User: The target is ATP-dependent Clp protease proteolytic subunit 2.

Target sequence: MPVIPYVVESNGREERTYDIYSRLLKDRIIFLGQQVDDQISNALVAQMLFLQADDPKKDIHMYINSPGGSITAGMAIYDTMQFVSCDVATYCIGQAASMGAVLLTAGAKGKRFALPNARIMIHQPLAGMQGTAREVEIHVAELRRIKQRMNEIMIEHTGHSLEKIEEDTDRDRFMSADEACSYGLIDKVVKSVDD

Starting minibinder: GLEGFPKIEVEKLSKDKIRVIFEYHDPYEPDPDNFDYITLVVDKDKNVTLIPRDADGEGVNPDEDLLLDALPYSLKMMRLAQ

Advisor: All structures and binding changes here are computed predictions, not measurements.

User: Are V48A, D56L and L75I together a good or bad idea for binding?

Advisor: A bad idea; predicted binding drops. The binder's strand residue Val48 pairs its backbone with target Gly131 and, along with helix residue Leu75, rests against target Ala133. Binder loop residue Asp56 has no lasting contact. The mutant cannot be placed reliably on the target. Poorer packing around Ala133 is plausible, but no substitution can be singled out.

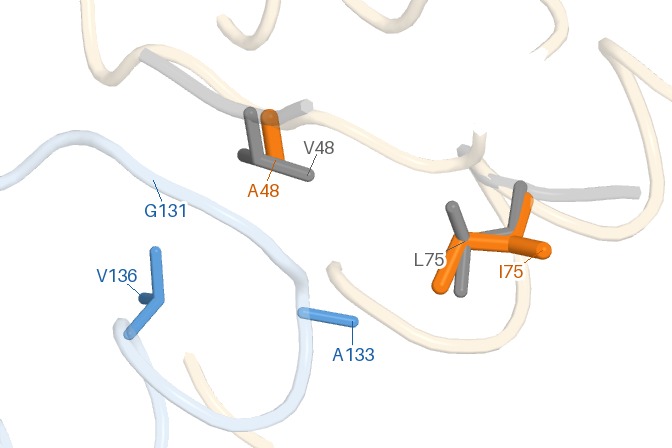
V48A and L75I near target Gly131, Ala133 and Val136, with old side chains gray, new ones orange and target residues blue. Only one of the repeated predictions is pictured each time, with dashes for its possible hydrogen bonds; the text counts only contacts that most of the models share.

User: Would L71Y be a gain or a loss?

Advisor: A predicted loss, so the starting design remains the current lead. Leu71, on the binder's helix, touches target Val136. With tyrosine, no convincing bound arrangement emerges, perhaps because the ring is too bulky to fit against the target's helix.

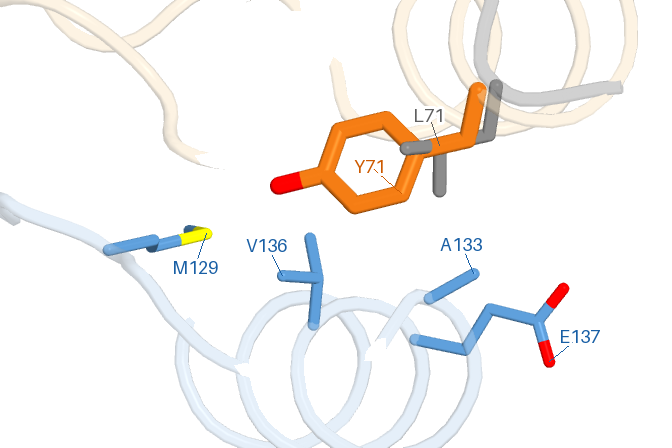
L71Y laid onto the earlier design's pose, near target Met129, Ala133, Val136 and Glu137.

User: What is the expected outcome of K46D?

Advisor: Probably improved binding, and this mutant becomes the current lead. Lysine and aspartate at this strand position make the same backbone hydrogen bond with target Ala133. Elsewhere, binder Val48, Asn61 and Glu64 gain contact with target Val136, Gln124 and Arg144, respectively, while binder Leu67 leaves target Met129 and Leu71 leaves Val136. Ala133 begins a target helix, where a nearby negative charge may be favorable.

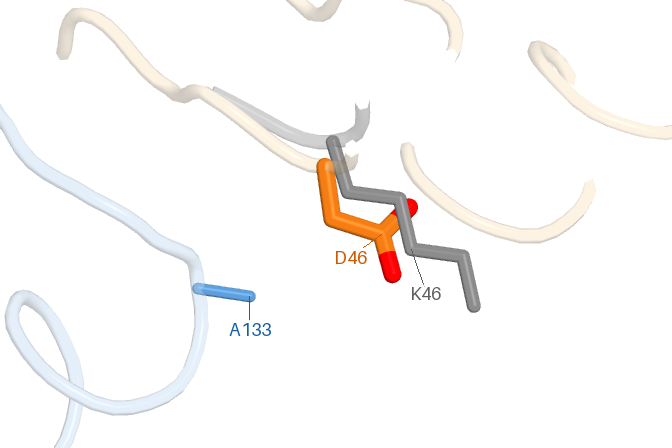
K46D beside target Ala133.

User: Rate D46L as a change to binding.

Advisor: Harmful, the predictions say, so Asp46 stays. Leucine loses the backbone hydrogen bond and only grazes target Gly131, Thr132 and Ala133, although binder Leu67 and Leu71 recover their earlier contacts. Since lysine and aspartate both keep that bond, a polar side chain may help hold the strand in place.

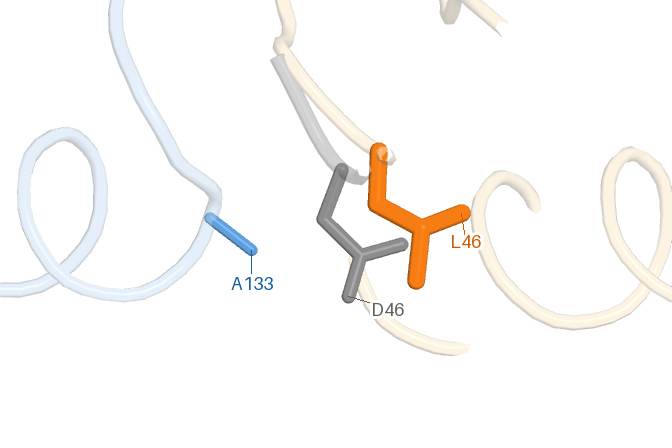
D46L beside target Ala133.

User: Compared with the current lead, does T49E with N61S improve binding?

Advisor: Yes, predicted binding improves greatly, and both substitutions carry forward. On the binder's strand, Glu49 lies against target Gln130 as threonine did. In its loop, Ser61 keeps asparagine's contacts with target Gln124, Pro125 and Leu126, but trades hydrogen bonds to Gln124 and Ala127 for bonds to Lys147. The backbone of binder Pro62 also bonds to Lys147, and binder Glu64 reaches target Leu143. The smaller serine may let the loop settle against that lysine, though neither substitution is tested alone.

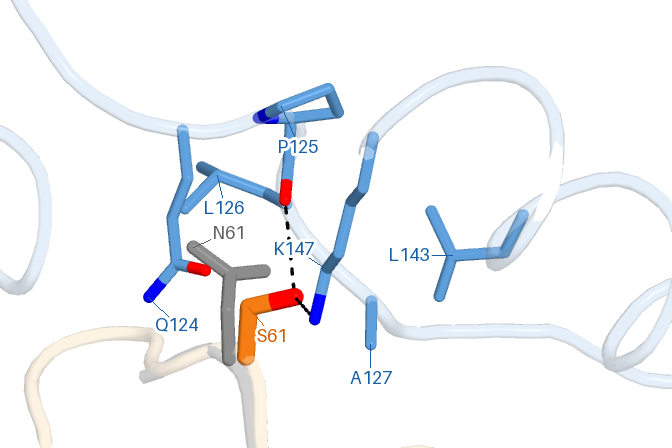
N61S among target Gln124, Pro125, Leu126, Ala127 and Lys147.

User: Would D36Q with S61D make the binder better?

Advisor: Probably not; it looks far worse, with no dependable bound structure predicted. Glutamine removes the charge behind strand residue Asp36's salt bridge to target Arg171. Aspartate at 61 lacks serine's hydrogen-bond-donating hydroxyl and may sit poorly beside the backbone of target Pro125. Either could be responsible.

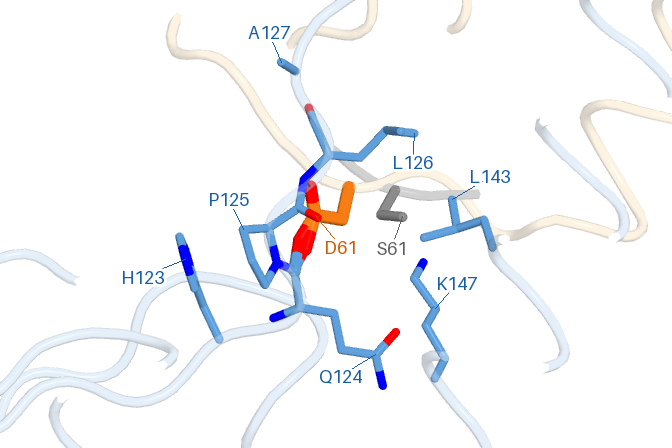
S61D near target Gln124, Pro125, Leu126 and Lys147.

User: V60Y, S61Y and L68Y: good idea or bad?

Advisor: Bad; computed binding drops sharply, and the binder's placement becomes uncertain. In the current lead, loop residue Val60 touches target Arg171, Ser61 bonds to target Pro125 and Lys147, and helix residue Leu68 meets target Glu137 and Val140. The large rings may crowd these sites, but their effects cannot be separated.

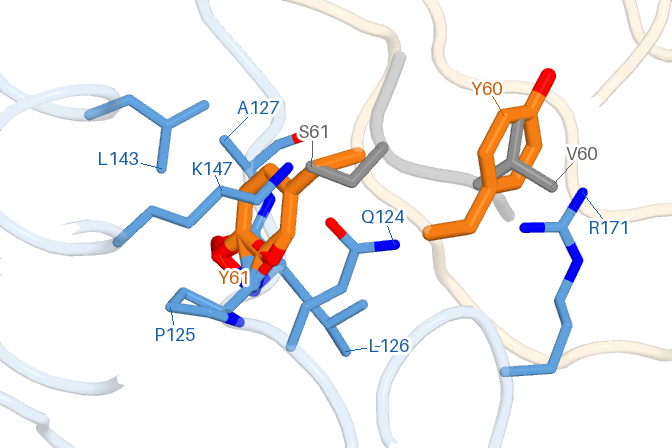
S61Y and V60Y near target Pro125, Leu126, Lys147 and Arg171.

User: Is P6E a gain or a loss?

Advisor: A large predicted loss. Neither proline nor glutamate at this binder loop position holds a contact with the target, so the contacts do not explain it. Proline's rigidity might support the binder's own fold.

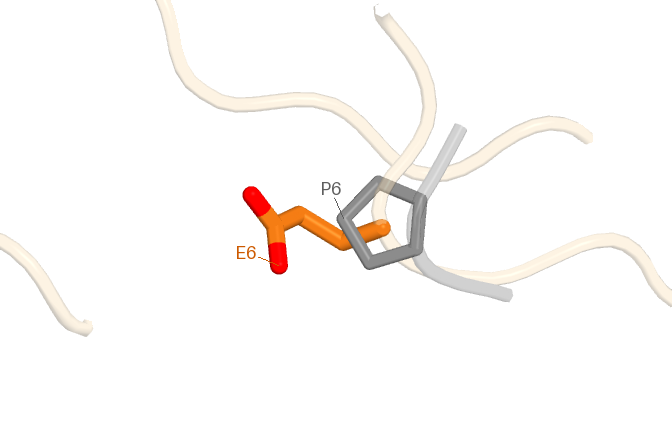
P6E, with no target residue close enough to be drawn.

User: What should I expect from V60Y alone?

Advisor: Much weaker predicted binding. Tyrosine still touches target Arg171 as valine does, but binder Pro52 loses contact with target Ala127. The ring may displace the loop and neighboring strand. This substitution is unfavorable even without the other tyrosines.

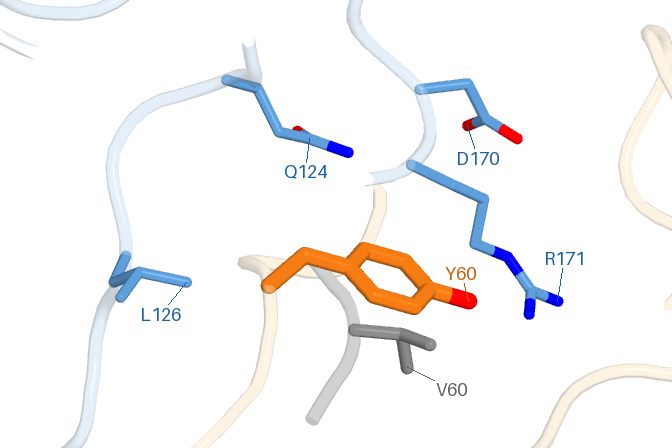
V60Y near target Gln124, Leu126, Asp170 and Arg171.

User: How would you rate Y28D?

Advisor: Very harmful, by prediction. Tyr28, in a binder loop, lies across target Glu166, Glu167 and Asp170 and hydrogen-bonds to Glu166. Aspartate merely brushes Glu166, and binder Ser61 and Glu64 also lose contacts. The likely cost is exchanging a broad ring for a negative charge facing an acidic helix.

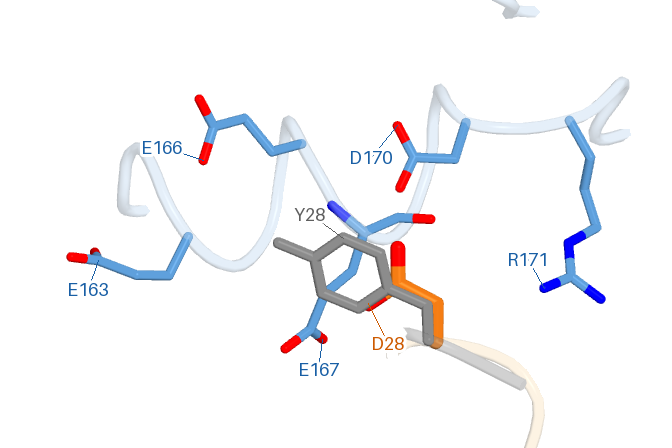
Y28D beside target Glu166, Glu167 and Asp170.

User: Does Y28R bind better than the current lead?

Advisor: No, modelled binding declines steeply. Arginine forms a salt bridge with target Glu166 but gives up tyrosine's packing along the helix, and binder Pro52, Ser61 and Leu71 lose contacts too. Complementary charge apparently cannot replace the ring's fit.

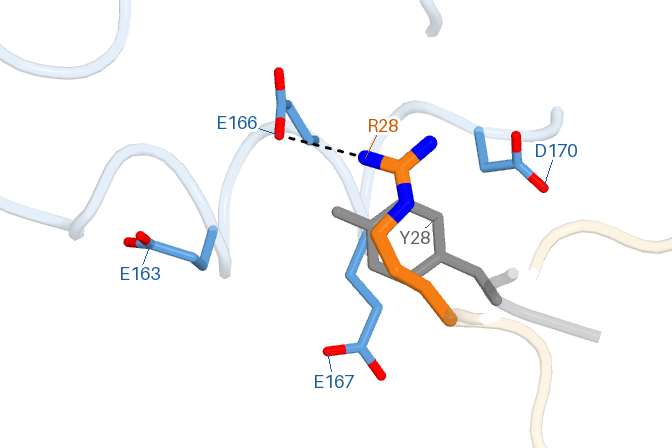
Y28R beside target Glu163, Glu166, Glu167 and Asp170.

User: Would L71V make the binder better?

Advisor: Probably not; the prediction is far worse. In the current lead, Leu71 spans target Ala133 and Glu137, whereas valine reaches only Ala133. Binder Leu67 regains target Met129, but binder Pro52 and Ser61 lose contacts. Valine is shorter and less suited to helices, and either property could matter.

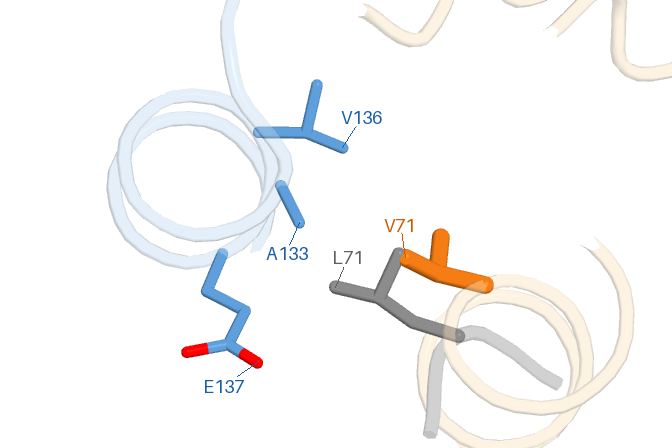
L71V near target Ala133, Val136 and Glu137.

User: Is L71F a good or bad idea?

Advisor: A bad idea; predicted affinity falls a long way. Leucine's contacts with target Ala133 and Glu137 give way to a complex with no clear arrangement. Together with tyrosine and valine, this suggests a site that needs leucine's reach but has little room for a ring.

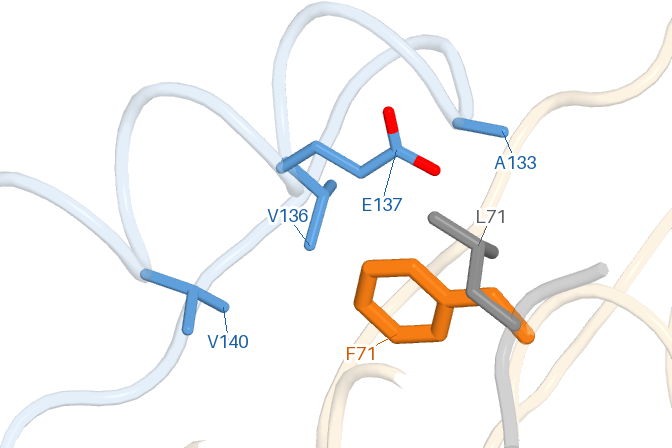
L71F near target Ala133, Val136, Glu137 and Val140.

User: Would A55S, D56N and L67M together be a gain or a loss?

Advisor: A predicted gain, making this mutant the current lead. On the binder's helix, Met67 keeps leucine's contact with target Val140 and adds Ala127. Binder loop positions 55 and 56 have no persistent target contact before or after, while Ser61 parts from target Leu126 and Glu64 from target Leu143. Methionine's flexible reach may help, but the loop substitutions could also contribute.

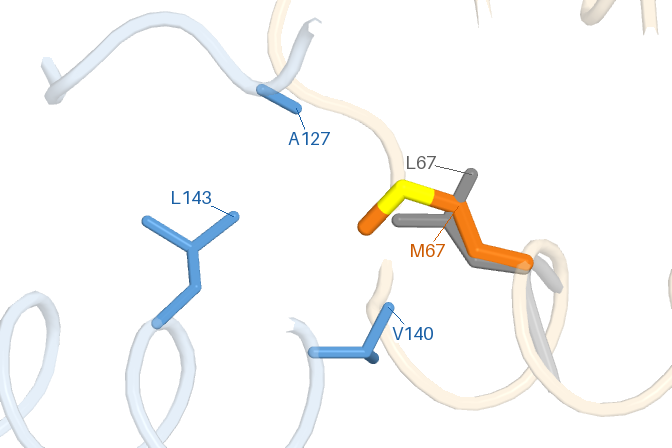
L67M near target Ala127, Val140 and Leu143.

User: What is the expected outcome of Y28D on this new lead?

Advisor: Probably much diminished binding, so Tyr28 stays. Aspartate touches target Glu167 but loses the hydrogen bond to Glu166 and sits close to the negative Asp170. Lost packing and charge repulsion are again the likely causes.

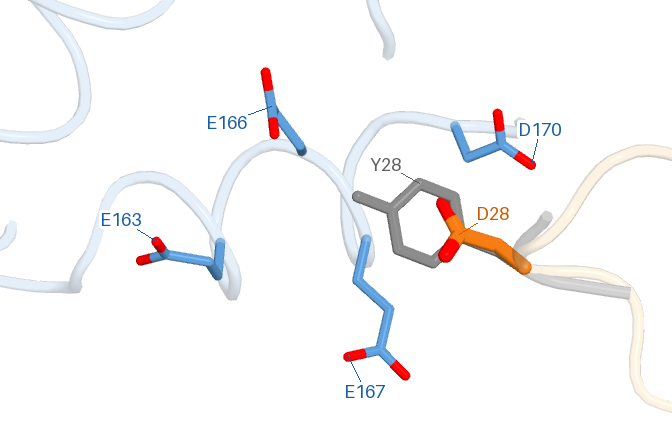
Y28D near target Glu163, Glu166, Glu167 and Asp170.

User: Which design is best overall?

Advisor: The one carrying K46D, T49E, A55S, D56N, N61S and L67M, which is predicted to bind far better than the start, with a confidently modelled interface.

Its sequence: GLEGFPKIEVEKLSKDKIRVIFEYHDPYEPDPDNFDYITLVVDKDDNVELIPRDSNGEGVSPDEDLMLDALPYSLKMMRLAQ

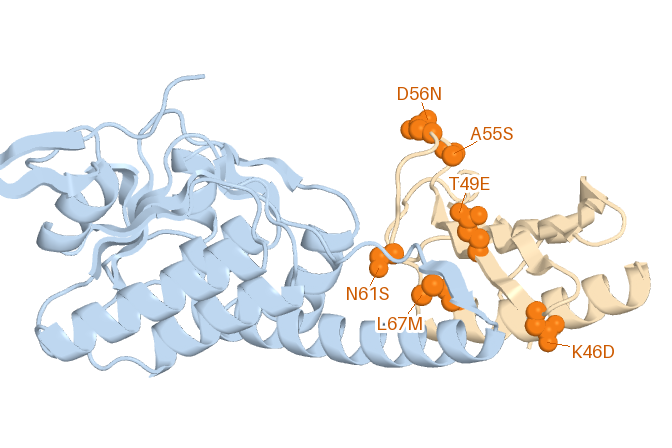
The final complex, target pale blue and binder pale orange, with side chains that differ from the start as orange spheres.

User: What does this target want from a binder?

Advisor: The predictions favor a strand whose Asp46, Val48 and Leu50 pair with the backbone of target Ala133, Gly131 and Met129. Beside it, the binder's helix lays nonaromatic, hydrophobic Met67, Leu68, Leu71 and Leu75 along the target helix from Ala133 to Val140.

Around that core, acidic binder residues meet basic target ones: Asp26 and Asp36 with Arg171, Glu64 with Lys147, and Asp65 with Arg144. In the binder's loops, the predictions favor a small hydrogen-bonding serine at 61, a compact valine at 60 and tyrosine at 28.

They disfavor either charge at 28, leucine at 46, bulky rings at 60 or 71, shortening Leu71, and glutamate in place of Pro6, even though that position makes no steady contact with the target.